The target is a helix-turn-helix domain protein from Posidoniimonas corsicana.

Target sequence: MQQTTRVLDSCRLPVIHIDTLAEHLRVERRWIINHWLKYDGPAGPCPHWRDGQNTFFHVGDLDEWTHRRCLPENR

Starting nanobody, numbered sequentially along the chain: QVQLVESGGGSVQAGGSLRLSCAASGVTRPILSMGWFRQAPGKQREFVAAIGFLLGSKYYADSVKGRFTITRDNAKNTMYLQMDSLKPEDTAVYYCNAHILNLPRGFATYWGQGTQVTVSS

Folding the sequences together gives this model.
Amino acid sequence: MQQTTRVLDSCRLPVIHIDTLAEHLRVERRWIINHWLKYDGPAGPCPHWRDGQNTFFHVGDLDEWTHRRCLPENR
Amino acid sequence: QVQLVESGGGSVQAGGSLRLSCAASGVTRPILSMGWFRQAPGKQREFVAAIGFLLGSKYYADSVKGRFTITRDNAKNTMYLQMDSLKPEDTAVYYCNAHILNLPRGFATYWGQGTQVTVSS
């Protein structure tokens, strides 16, 4: 457990496509773009990356960003 | 209407354990996260623990890490806080909250009424 190889392990985090996330949230893809990816409040925009026309998230980052955004000091 | 009801508070001696519950009712949109906060008399409300909706990622204040465990039963819309190795410093009113999807604003936050936890020396 003395390992500092965190960078190499990031490739194993669960990943979700924006369309799958939209289905889980019961919103349109455009809603996520406008309210999470273009979020301009204190927590900053939701972490994501693109590969061509596809947008992806690390699920751990979604949980963490949602947690930070919902804290009273970041509203 | 969304309601959050805490239970499980009480008095214990230092070193003891308590298990808090928070039951959510009237929920019609996805819950994004749930959490526990506490407030001692004359102090600011402070974060204790939270659990995320996708992975169930768990977040703890440094002061409770290793002693408190947050869990969730999605089938019952209920969240729990297992509090072990309690200290007098843990004495406070404990509040649960939930952040629930709200289309115009991203989320809406709902709070319970709180449950008292008292830890005696």
């Amino acid at each position: 457990m003395q390992q500092t190889t965190r960078v190499l392990d990031s490739c194993r985090l669960p990943v979700i496509h924006i369309d799958t996330l939209a289905e889980h949230l019961r919103v349109e893809r455009r809603w996520i773009i406008n309210h999470w990816l273009k979020y301009d409040g204190p927590a900053g925009p939701c972490p994501h990356w693109r590969d061509g026309q596809n947008t992806f998230f690390h699920v751990g980052d979604l949980d963490e960003w949602t947690h930070r955004r919902c804290l009273p000091e970041n509203r | 209407q969304v309601q959050l009801v805490e239970s499980g508070g009480g008095s214990v001696q230092a070193g003891g354990s308590l298990r808090l519950s928070c039951a959510a009712s009237g929920v019609t949109r996805p819950i994004l996260s749930m959490g526990w906060f506490r407030q001692a008399p004359g102090k600011q409300r402070e974060f204790v623990a939270a659990i995320g909706f996708l992975l169930g990622s768990k977040y703890y204040a440094d002061s409770v890490k290793g002693r408190f465990t947050i869990t969730r039963d999605n089938a019952k819309n209920t969240m729990y806080l297992q509090m072990d190795s309690l200290k007098p410093e843990d004495t406070a009113v404990y509040y649960c909250n939930a952040h629930i999807l709200n289309l115009p604003r991203g989320f809406a936050t709902y709070w319970g009424q709180g449950t008292q936890v008292t830890v005696s020396s």

All structures and outcomes here are computed predictions, with no laboratory measurements behind them.

## Trial 1: Y59K

Q: How does the Y59K variant compare with its parent, the starting design, in affinity for the target?

A: It is predicted to fall short. The binder's Tyr59, in CDR2, rests against the target's Glu64 and His67 and hydrogen-bonds to the Glu64 backbone. With lysine, the binder cannot be placed reliably on the target. A flexible, charged chain is probably a poor substitute for the ring, even beside a glutamate. Tyrosine stays.

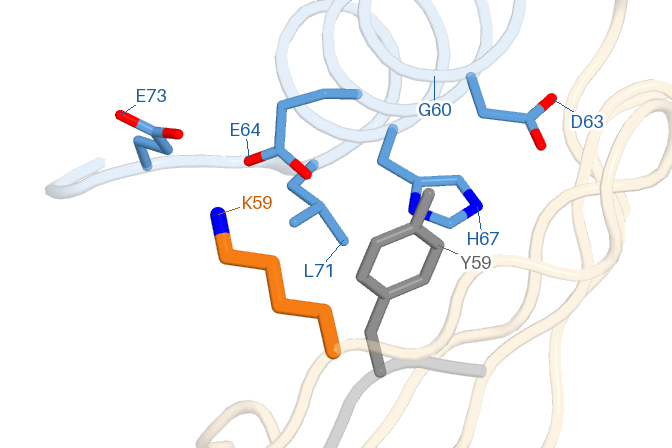
Y59K near the target's Glu64 and His67, with the old side chain gray, the new one orange and target residues blue. These views use one predicted model apiece and draw its polar contacts as dashes; the description keeps to bonds found in a majority of the models.

## Trial 2: L103H

Q: Does L103H help or hurt?

A: Neither; predicted binding is about the same. Leu103, in the binder's CDR3, contacts the target's Val27 and Trp31 and makes a backbone hydrogen bond to Trp31. Histidine only grazes Trp31, and a backbone bond from binder Phe53 to target Asp63 also disappears. These losses do not explain the level outcome. The parent is kept.

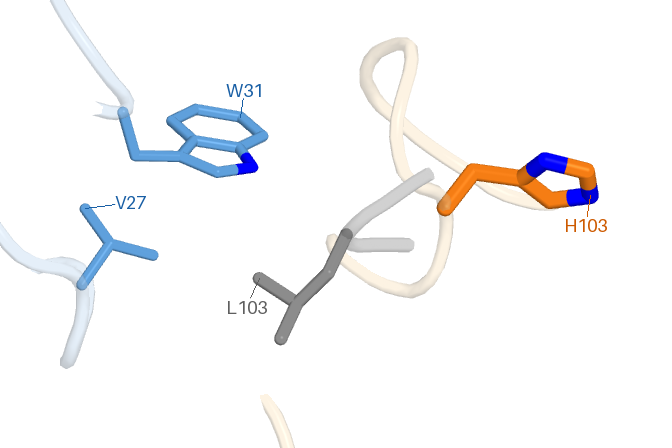
L103H beside the target's Val27 and Trp31.

## Trial 3: S57H

Q: Does S57H weaken or strengthen binding to the target?

A: It weakens predicted binding. The binder's Ser57, in CDR2, sits against the target's Asp63 and hydrogen-bonds to it through both backbone and side chain. The histidine variant has no dependable bound arrangement. Its ring may be too bulky for a spot where a small hydroxyl meets a carboxylate. The edit is dropped.

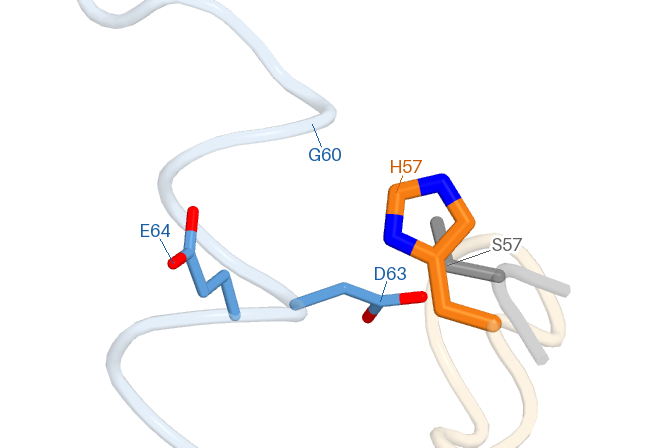
S57H with the target's Gly60, Asp63 and Glu64.

## Trial 4: S57T

Q: Would S57T hurt how this binder sticks to the target?

A: No, it is predicted to help. Threonine keeps serine's hydrogen bonds and close contact with the target's Asp63. Elsewhere, binder Leu101 gains contact with target Val27, and binder Leu103 gains a backbone hydrogen bond to target His35. Threonine retains the hydroxyl and adds a methyl branch, which may steady the loop. The S57T variant becomes the parent.

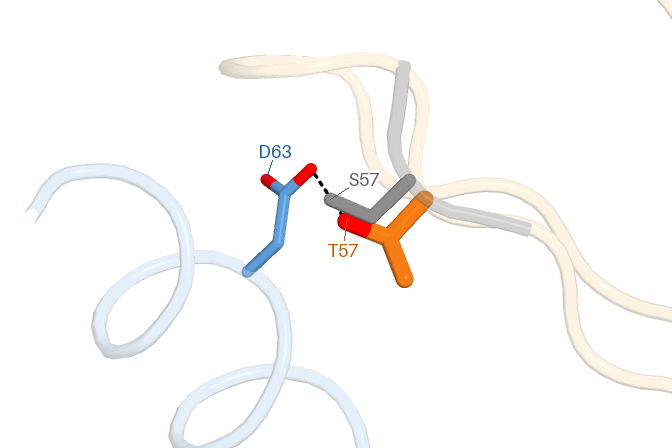
S57T next to the target's Asp63.

## Trial 5: L32Q

Q: In which direction does L32Q shift affinity for the target?

A: Downward; predicted affinity drops sharply. In the parent, Leu32 of CDR1 lies against the target's Trp36. With glutamine, no trustworthy complex emerges. Leucine suits the hydrophobic surface of a tryptophan, whereas an amide buried there would probably give up water without finding new hydrogen-bond partners. Leucine stays.

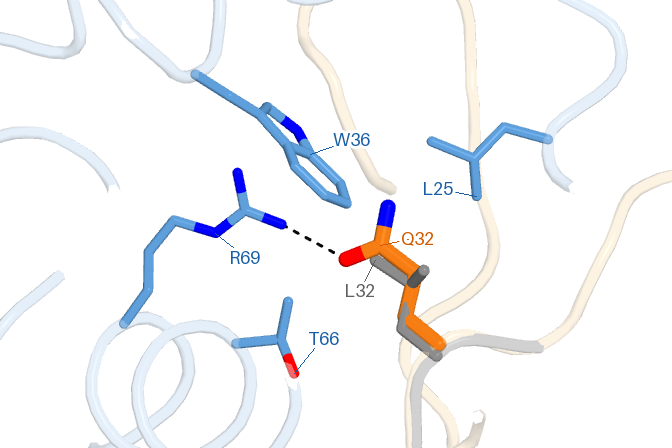
L32Q among the target's Leu25, Trp36, Thr66 and Arg69.

## Trial 6: P30W

Q: How does the P30W variant measure up to the parent in affinity?

A: It is predicted to fall far short. The binder's Pro30, in CDR1, nestles against the target's Leu25 and Arg26, and the tryptophan variant cannot be positioned with confidence. The edit removes proline's backbone restraint and adds a much larger ring, either of which could spoil the fit. It is not kept.

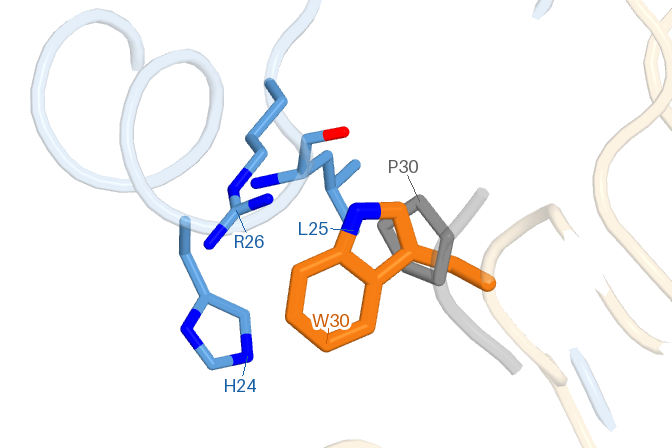
P30W beside the target's His24, Leu25 and Arg26.

## Trial 7: F53L

Q: Does F53L help or hurt?

A: It hurts predicted binding. Phe53, in the binder's CDR2, makes only slight contact with the target's Asp63 in this parent, while leucine makes a backbone hydrogen bond to it. That apparent gain does not explain the result. The aromatic ring may help support the loop's shape. Phenylalanine stays.

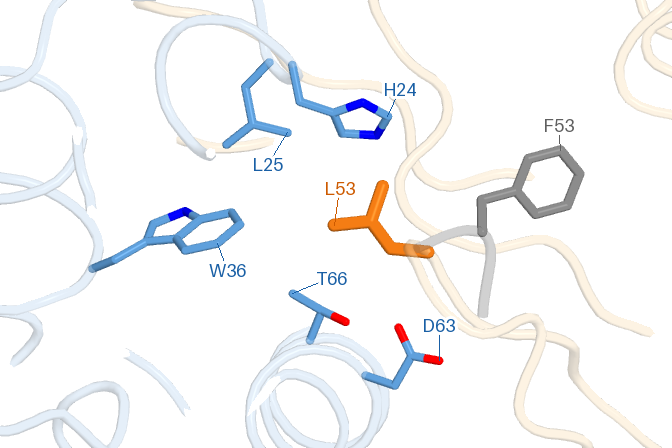
F53L with the target's Leu25, Trp36, Asp63 and Thr66.

## Trial 8: T109Y

Q: Does T109Y weaken or strengthen binding?

A: It greatly weakens predicted binding. The binder's Thr109, in CDR3, hydrogen-bonds to the target's Arg75. With tyrosine, the binder's placement becomes uncertain. Tyrosine also has a hydroxyl, but holds it much farther from the backbone on a rigid ring, so it probably cannot reproduce threonine's geometry. The parent is unchanged.

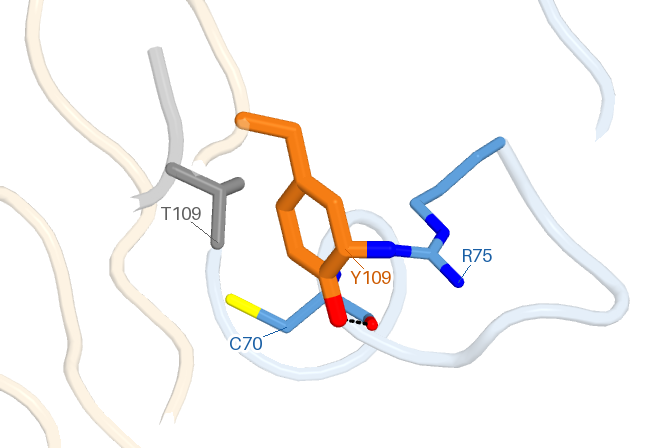
T109Y near the target's Cys70 and Arg75.

## Trial 9: R29P

Q: Would R29P hurt the binder's hold on the target?

A: Yes, it is predicted to hurt badly. Arg29, in the binder's CDR1, only brushes the target's Arg26, yet the proline variant yields no reliable complex. So faint a contact hardly accounts for the loss. Proline restricts the backbone and removes its amide hydrogen, which may distort the loop, especially directly before the binder's Pro30. Arginine stays.

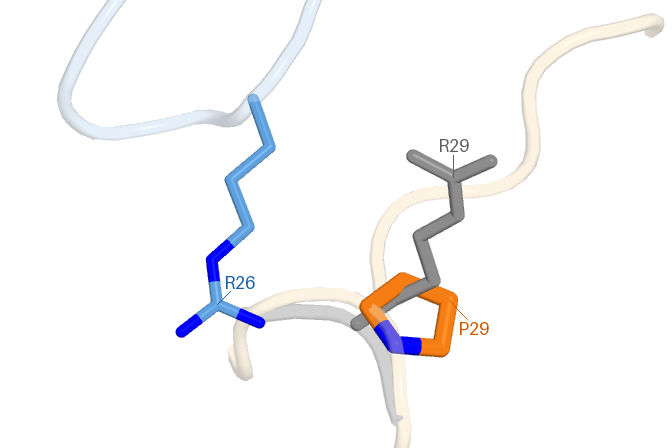
R29P beside the target's Arg26.

## Trial 10: L54Y

Q: Which way does L54Y move affinity for the target?

A: Downward; affinity is expected to drop. The binder's Leu54, in CDR2, contacts the target's His24, Val59 and Leu62 and makes a backbone hydrogen bond to Asp63. Tyrosine trades His24 for the target's Leu21 and keeps the rest.

The effects spread. Binder Leu55 gains contact with target Gly60, and binder Pro104 a backbone bond to target His35. However, the binder's Pro30 and Leu101 lose the target's Arg26 and Val27 respectively, and binder Leu103 loses its backbone bond to target Trp31. Accommodating the larger ring may disturb the other loops. Leucine stays.

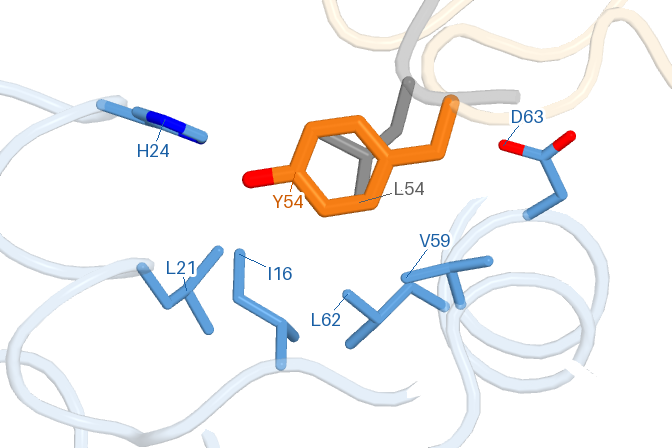
L54Y among the target's Leu21, His24, Val59, Leu62 and Asp63.

## Trial 11: Y59R

Q: How does the Y59R variant compare with the parent in affinity?

A: It is predicted to trail the parent. Here the binder's Tyr59 leans on the target's His67 and hydrogen-bonds to the backbone of Asp63 and Glu64. Arginine lies along Glu64 and His67 but makes neither bond. The CDR3 contacts with the target's Val27 and His35 that arrived with S57T also go. Since lysine fared poorly too, the site seems to prefer tyrosine's ring and hydroxyl to a positive charge. The edit is dropped.

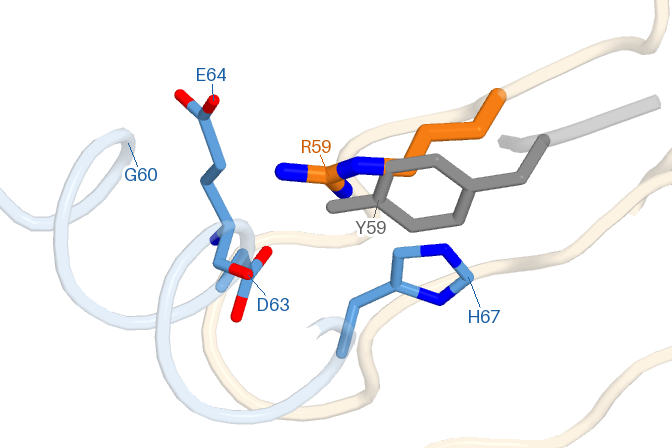
Y59R with the target's Asp63, Glu64 and His67.

## Trial 12: L55A

Q: Does L55A help or hurt?

A: It helps predicted binding. Leu55, in the binder's CDR2, touches the target's Val59 and makes a backbone hydrogen bond to Asp63. Alanine keeps both and also settles against Asp63, so the smaller side chain may let the loop sit more comfortably on the helix.

In CDR3, the binder's Pro104 gains a backbone bond to target His35, while binder Leu101 loses target Val27 and binder Leu103 loses its backbone bonds to target Trp31 and His35. With such mixed changes, the explanation is tentative. L55A joins S57T in the new parent.

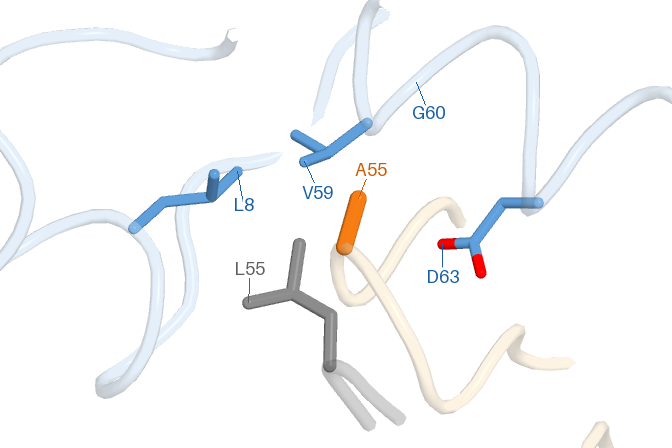
L55A near the target's Val59, Gly60 and Asp63.

## Trial 13: S33I

Q: Does S33I weaken or strengthen binding to the target?

A: It weakens modelled binding. The binder's Ser33, in CDR1, has no consistent contact with the target. Isoleucine reaches the target's His67 and Cys70, but the binder shifts and its framework residue Phe47 loses contact with His67. The added bulk appears to win local contact at the expense of the overall fit. Serine stays.

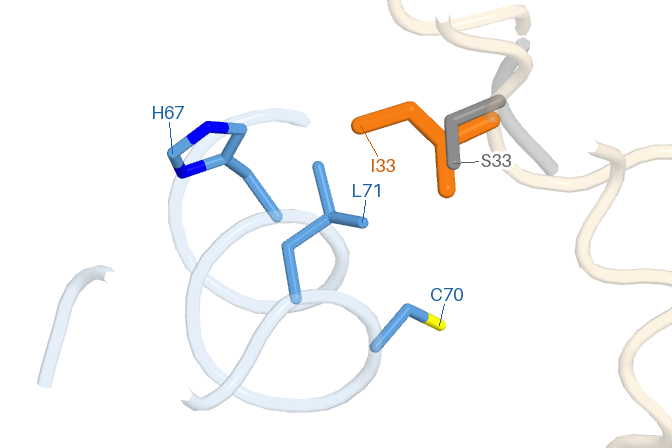
S33I beside the target's His67, Cys70 and Leu71.

## Trial 14: T57H

Q: Would T57H hurt how this binder sticks to the target?

A: Yes, it is predicted to hurt. The binder's Thr57 hydrogen-bonds to the target's Asp63 through both backbone and side chain. Histidine still touches Asp63, keeps the backbone bond and reaches the target's Gly60, but the side-chain bond is lost and the binder moves. Histidine has now done worse than both serine and threonine, suggesting that a small hydroxyl-bearing residue matters here. Threonine stays.

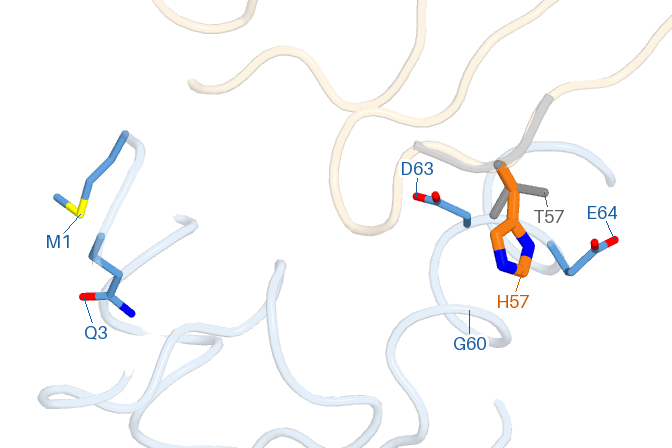
T57H with the target's Gly60, Asp63 and Glu64.

## Trial 15: G52D

Q: In which direction does G52D shift affinity?

A: Downward; computed affinity falls steeply. Gly52, in the binder's CDR2, lies just within reach of the target's Asp63. The aspartate variant has no convincing placement. It probably crowds the loop and brings a negative charge close to the very carboxylate that CDR2 holds. Glycine stays.

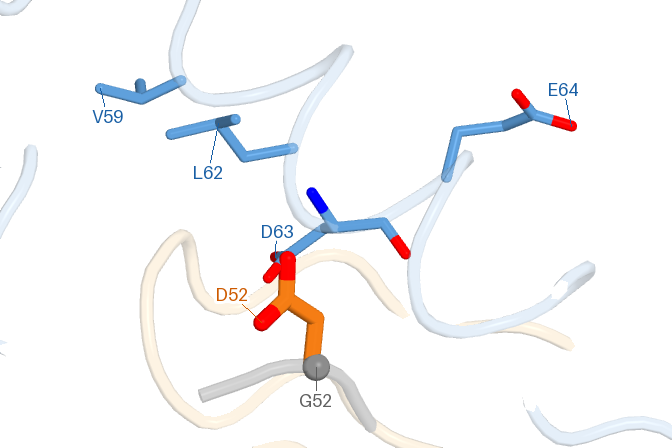
G52D, laid onto the parent's pose, near the target's Val59, Leu62, Asp63 and Glu64.

## Trial 16: K58V

Q: How does the affinity of the K58V variant compare with the parent's?

A: It is predicted to match the parent closely. Neither lysine nor valine makes a lasting target contact at this CDR2 position, although it lies between the binder's Thr57 and Tyr59. That probably explains why a change in both charge and shape has so little effect. The parent is retained.

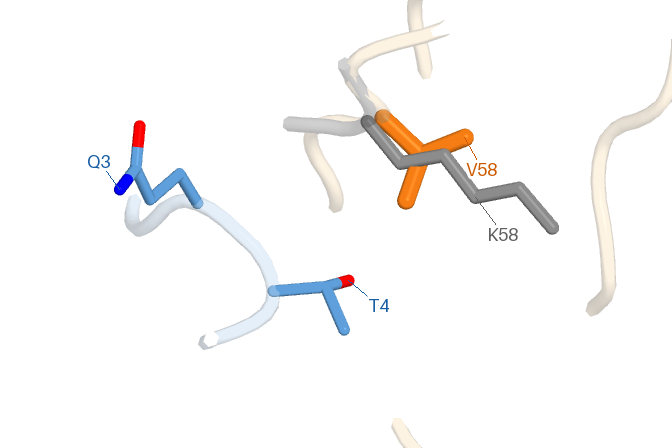
K58V with the target's Gln3 and Thr4.

## Trial 17: L54D

Q: Does L54D help or hurt?

A: It hurts predicted binding severely. In this parent, Leu54 rests against the target's Leu62 and makes a backbone hydrogen bond to Asp63. With aspartate, the complex cannot be modelled reliably. A carboxylate is likely ill suited both to the hydrophobic patch and to the acidic residue beside it. Together with L54Y, this points to a preference for a medium-sized nonpolar side chain. Leucine stays.

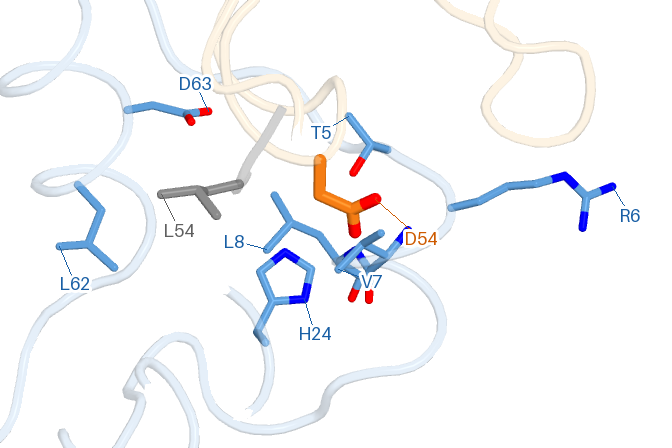
L54D, laid onto the parent's pose, near the target's His24, Leu62 and Asp63.

## Trial 18: F107M

Q: Does F107M weaken or strengthen binding to the target?

A: It strengthens predicted binding. The binder's Phe107, in CDR3, lies against the target's Arg69 and Cys70, and methionine keeps both partners. Binder Leu103 regains its backbone hydrogen bond to target Trp31, while binder Pro104 loses its bond to target His35 and binder Ala55 loses its packing against target Asp63. A flexible, nonpolar chain may follow this surface better than a rigid ring, though the contacts alone do not establish why. F107M joins S57T and L55A in the parent.

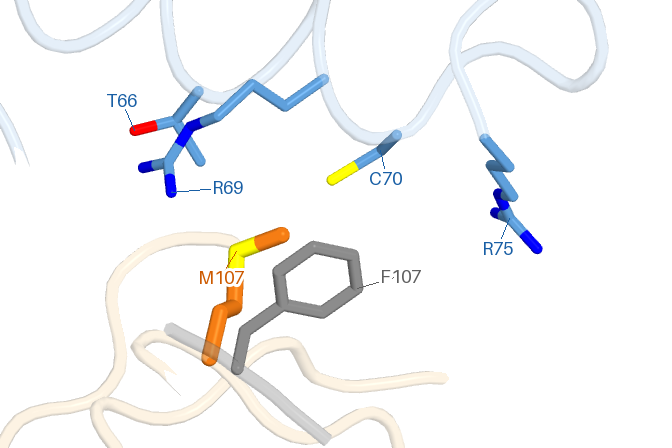
F107M beside the target's Thr66, Arg69, Cys70 and Arg75.

## Trial 19: F53L

Q: Would F53L hurt binding in a parent that now also carries L55A and F107M?

A: Yes, it is predicted to hurt a great deal. The binder's Phe53 now makes a backbone hydrogen bond to the target's Asp63. Leucine loses that bond and only skims the target's Val7 and Asp63. In trial 7, however, leucine made the bond and still did worse, so the loss of the aromatic ring, perhaps as a support for the loop, is the likelier common cause. Phenylalanine stays.

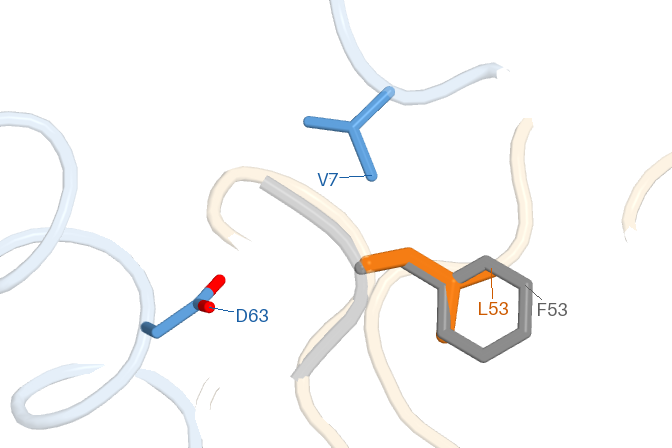
F53L near the target's Val7 and Asp63.

## The resulting design

The best design carries L55A, S57T and F107M. Its interface is modelled with confidence, and it is predicted to bind far better than the starting nanobody.

Final sequence: QVQLVESGGGSVQAGGSLRLSCAASGVTRPILSMGWFRQAPGKQREFVAAIGFLAGTKYYADSVKGRFTITRDNAKNTMYLQMDSLKPEDTAVYYCNAHILNLPRGMATYWGQGTQVTVSS

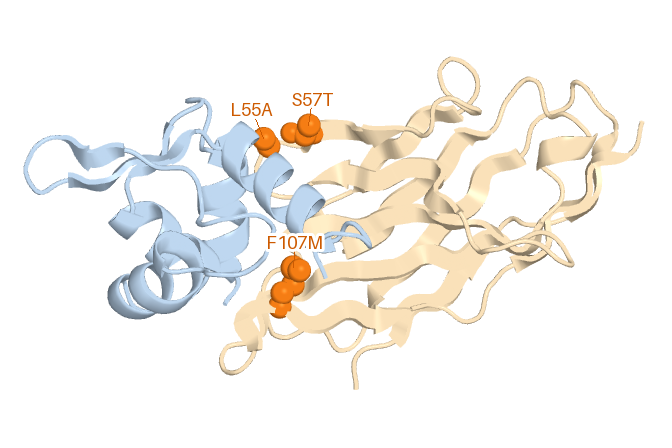
The whole final complex, with the target pale blue, the binder pale orange and the side chains changed by L55A, S57T and F107M as orange spheres.

## What this target wants from a binder

The predictions favor a CDR2 loop that cradles the target's Asp63, with backbone hydrogen bonds from binder residues 53 through 57. Within that loop they prefer glycine at 52, phenylalanine at 53, leucine at 54 against the target's Leu62, and a small alanine at 55 against the target's Val59. Binder position 57 does best with a short hydroxyl-bearing side chain, threonine ahead of serine, and position 59 with tyrosine along the target's Glu64 and His67.

Largely nonpolar contacts surround this core. The binder's Pro30 meets the target's Leu25 and Arg26, binder Leu32 meets target Trp36, and binder Phe47 meets target His67. In CDR3, Leu101 and Leu103 cover the target's Trp31, while His99 and Met107 lie against the target's Cys70, with methionine preferred to phenylalanine at 107. Binder positions 58 and 103 each tolerate the one replacement tried.

The predictions disfavor aspartate at binder positions 52 and 54, positive charge at 59, a polar amide at 32, proline at 29, leucine at 53, and the bulkier residues tried at 30, 33, 54, 57 and 109. They favor modest changes in size and flexibility that preserve the hydrogen bonds to the target's Asp63 and the nonpolar contacts around it.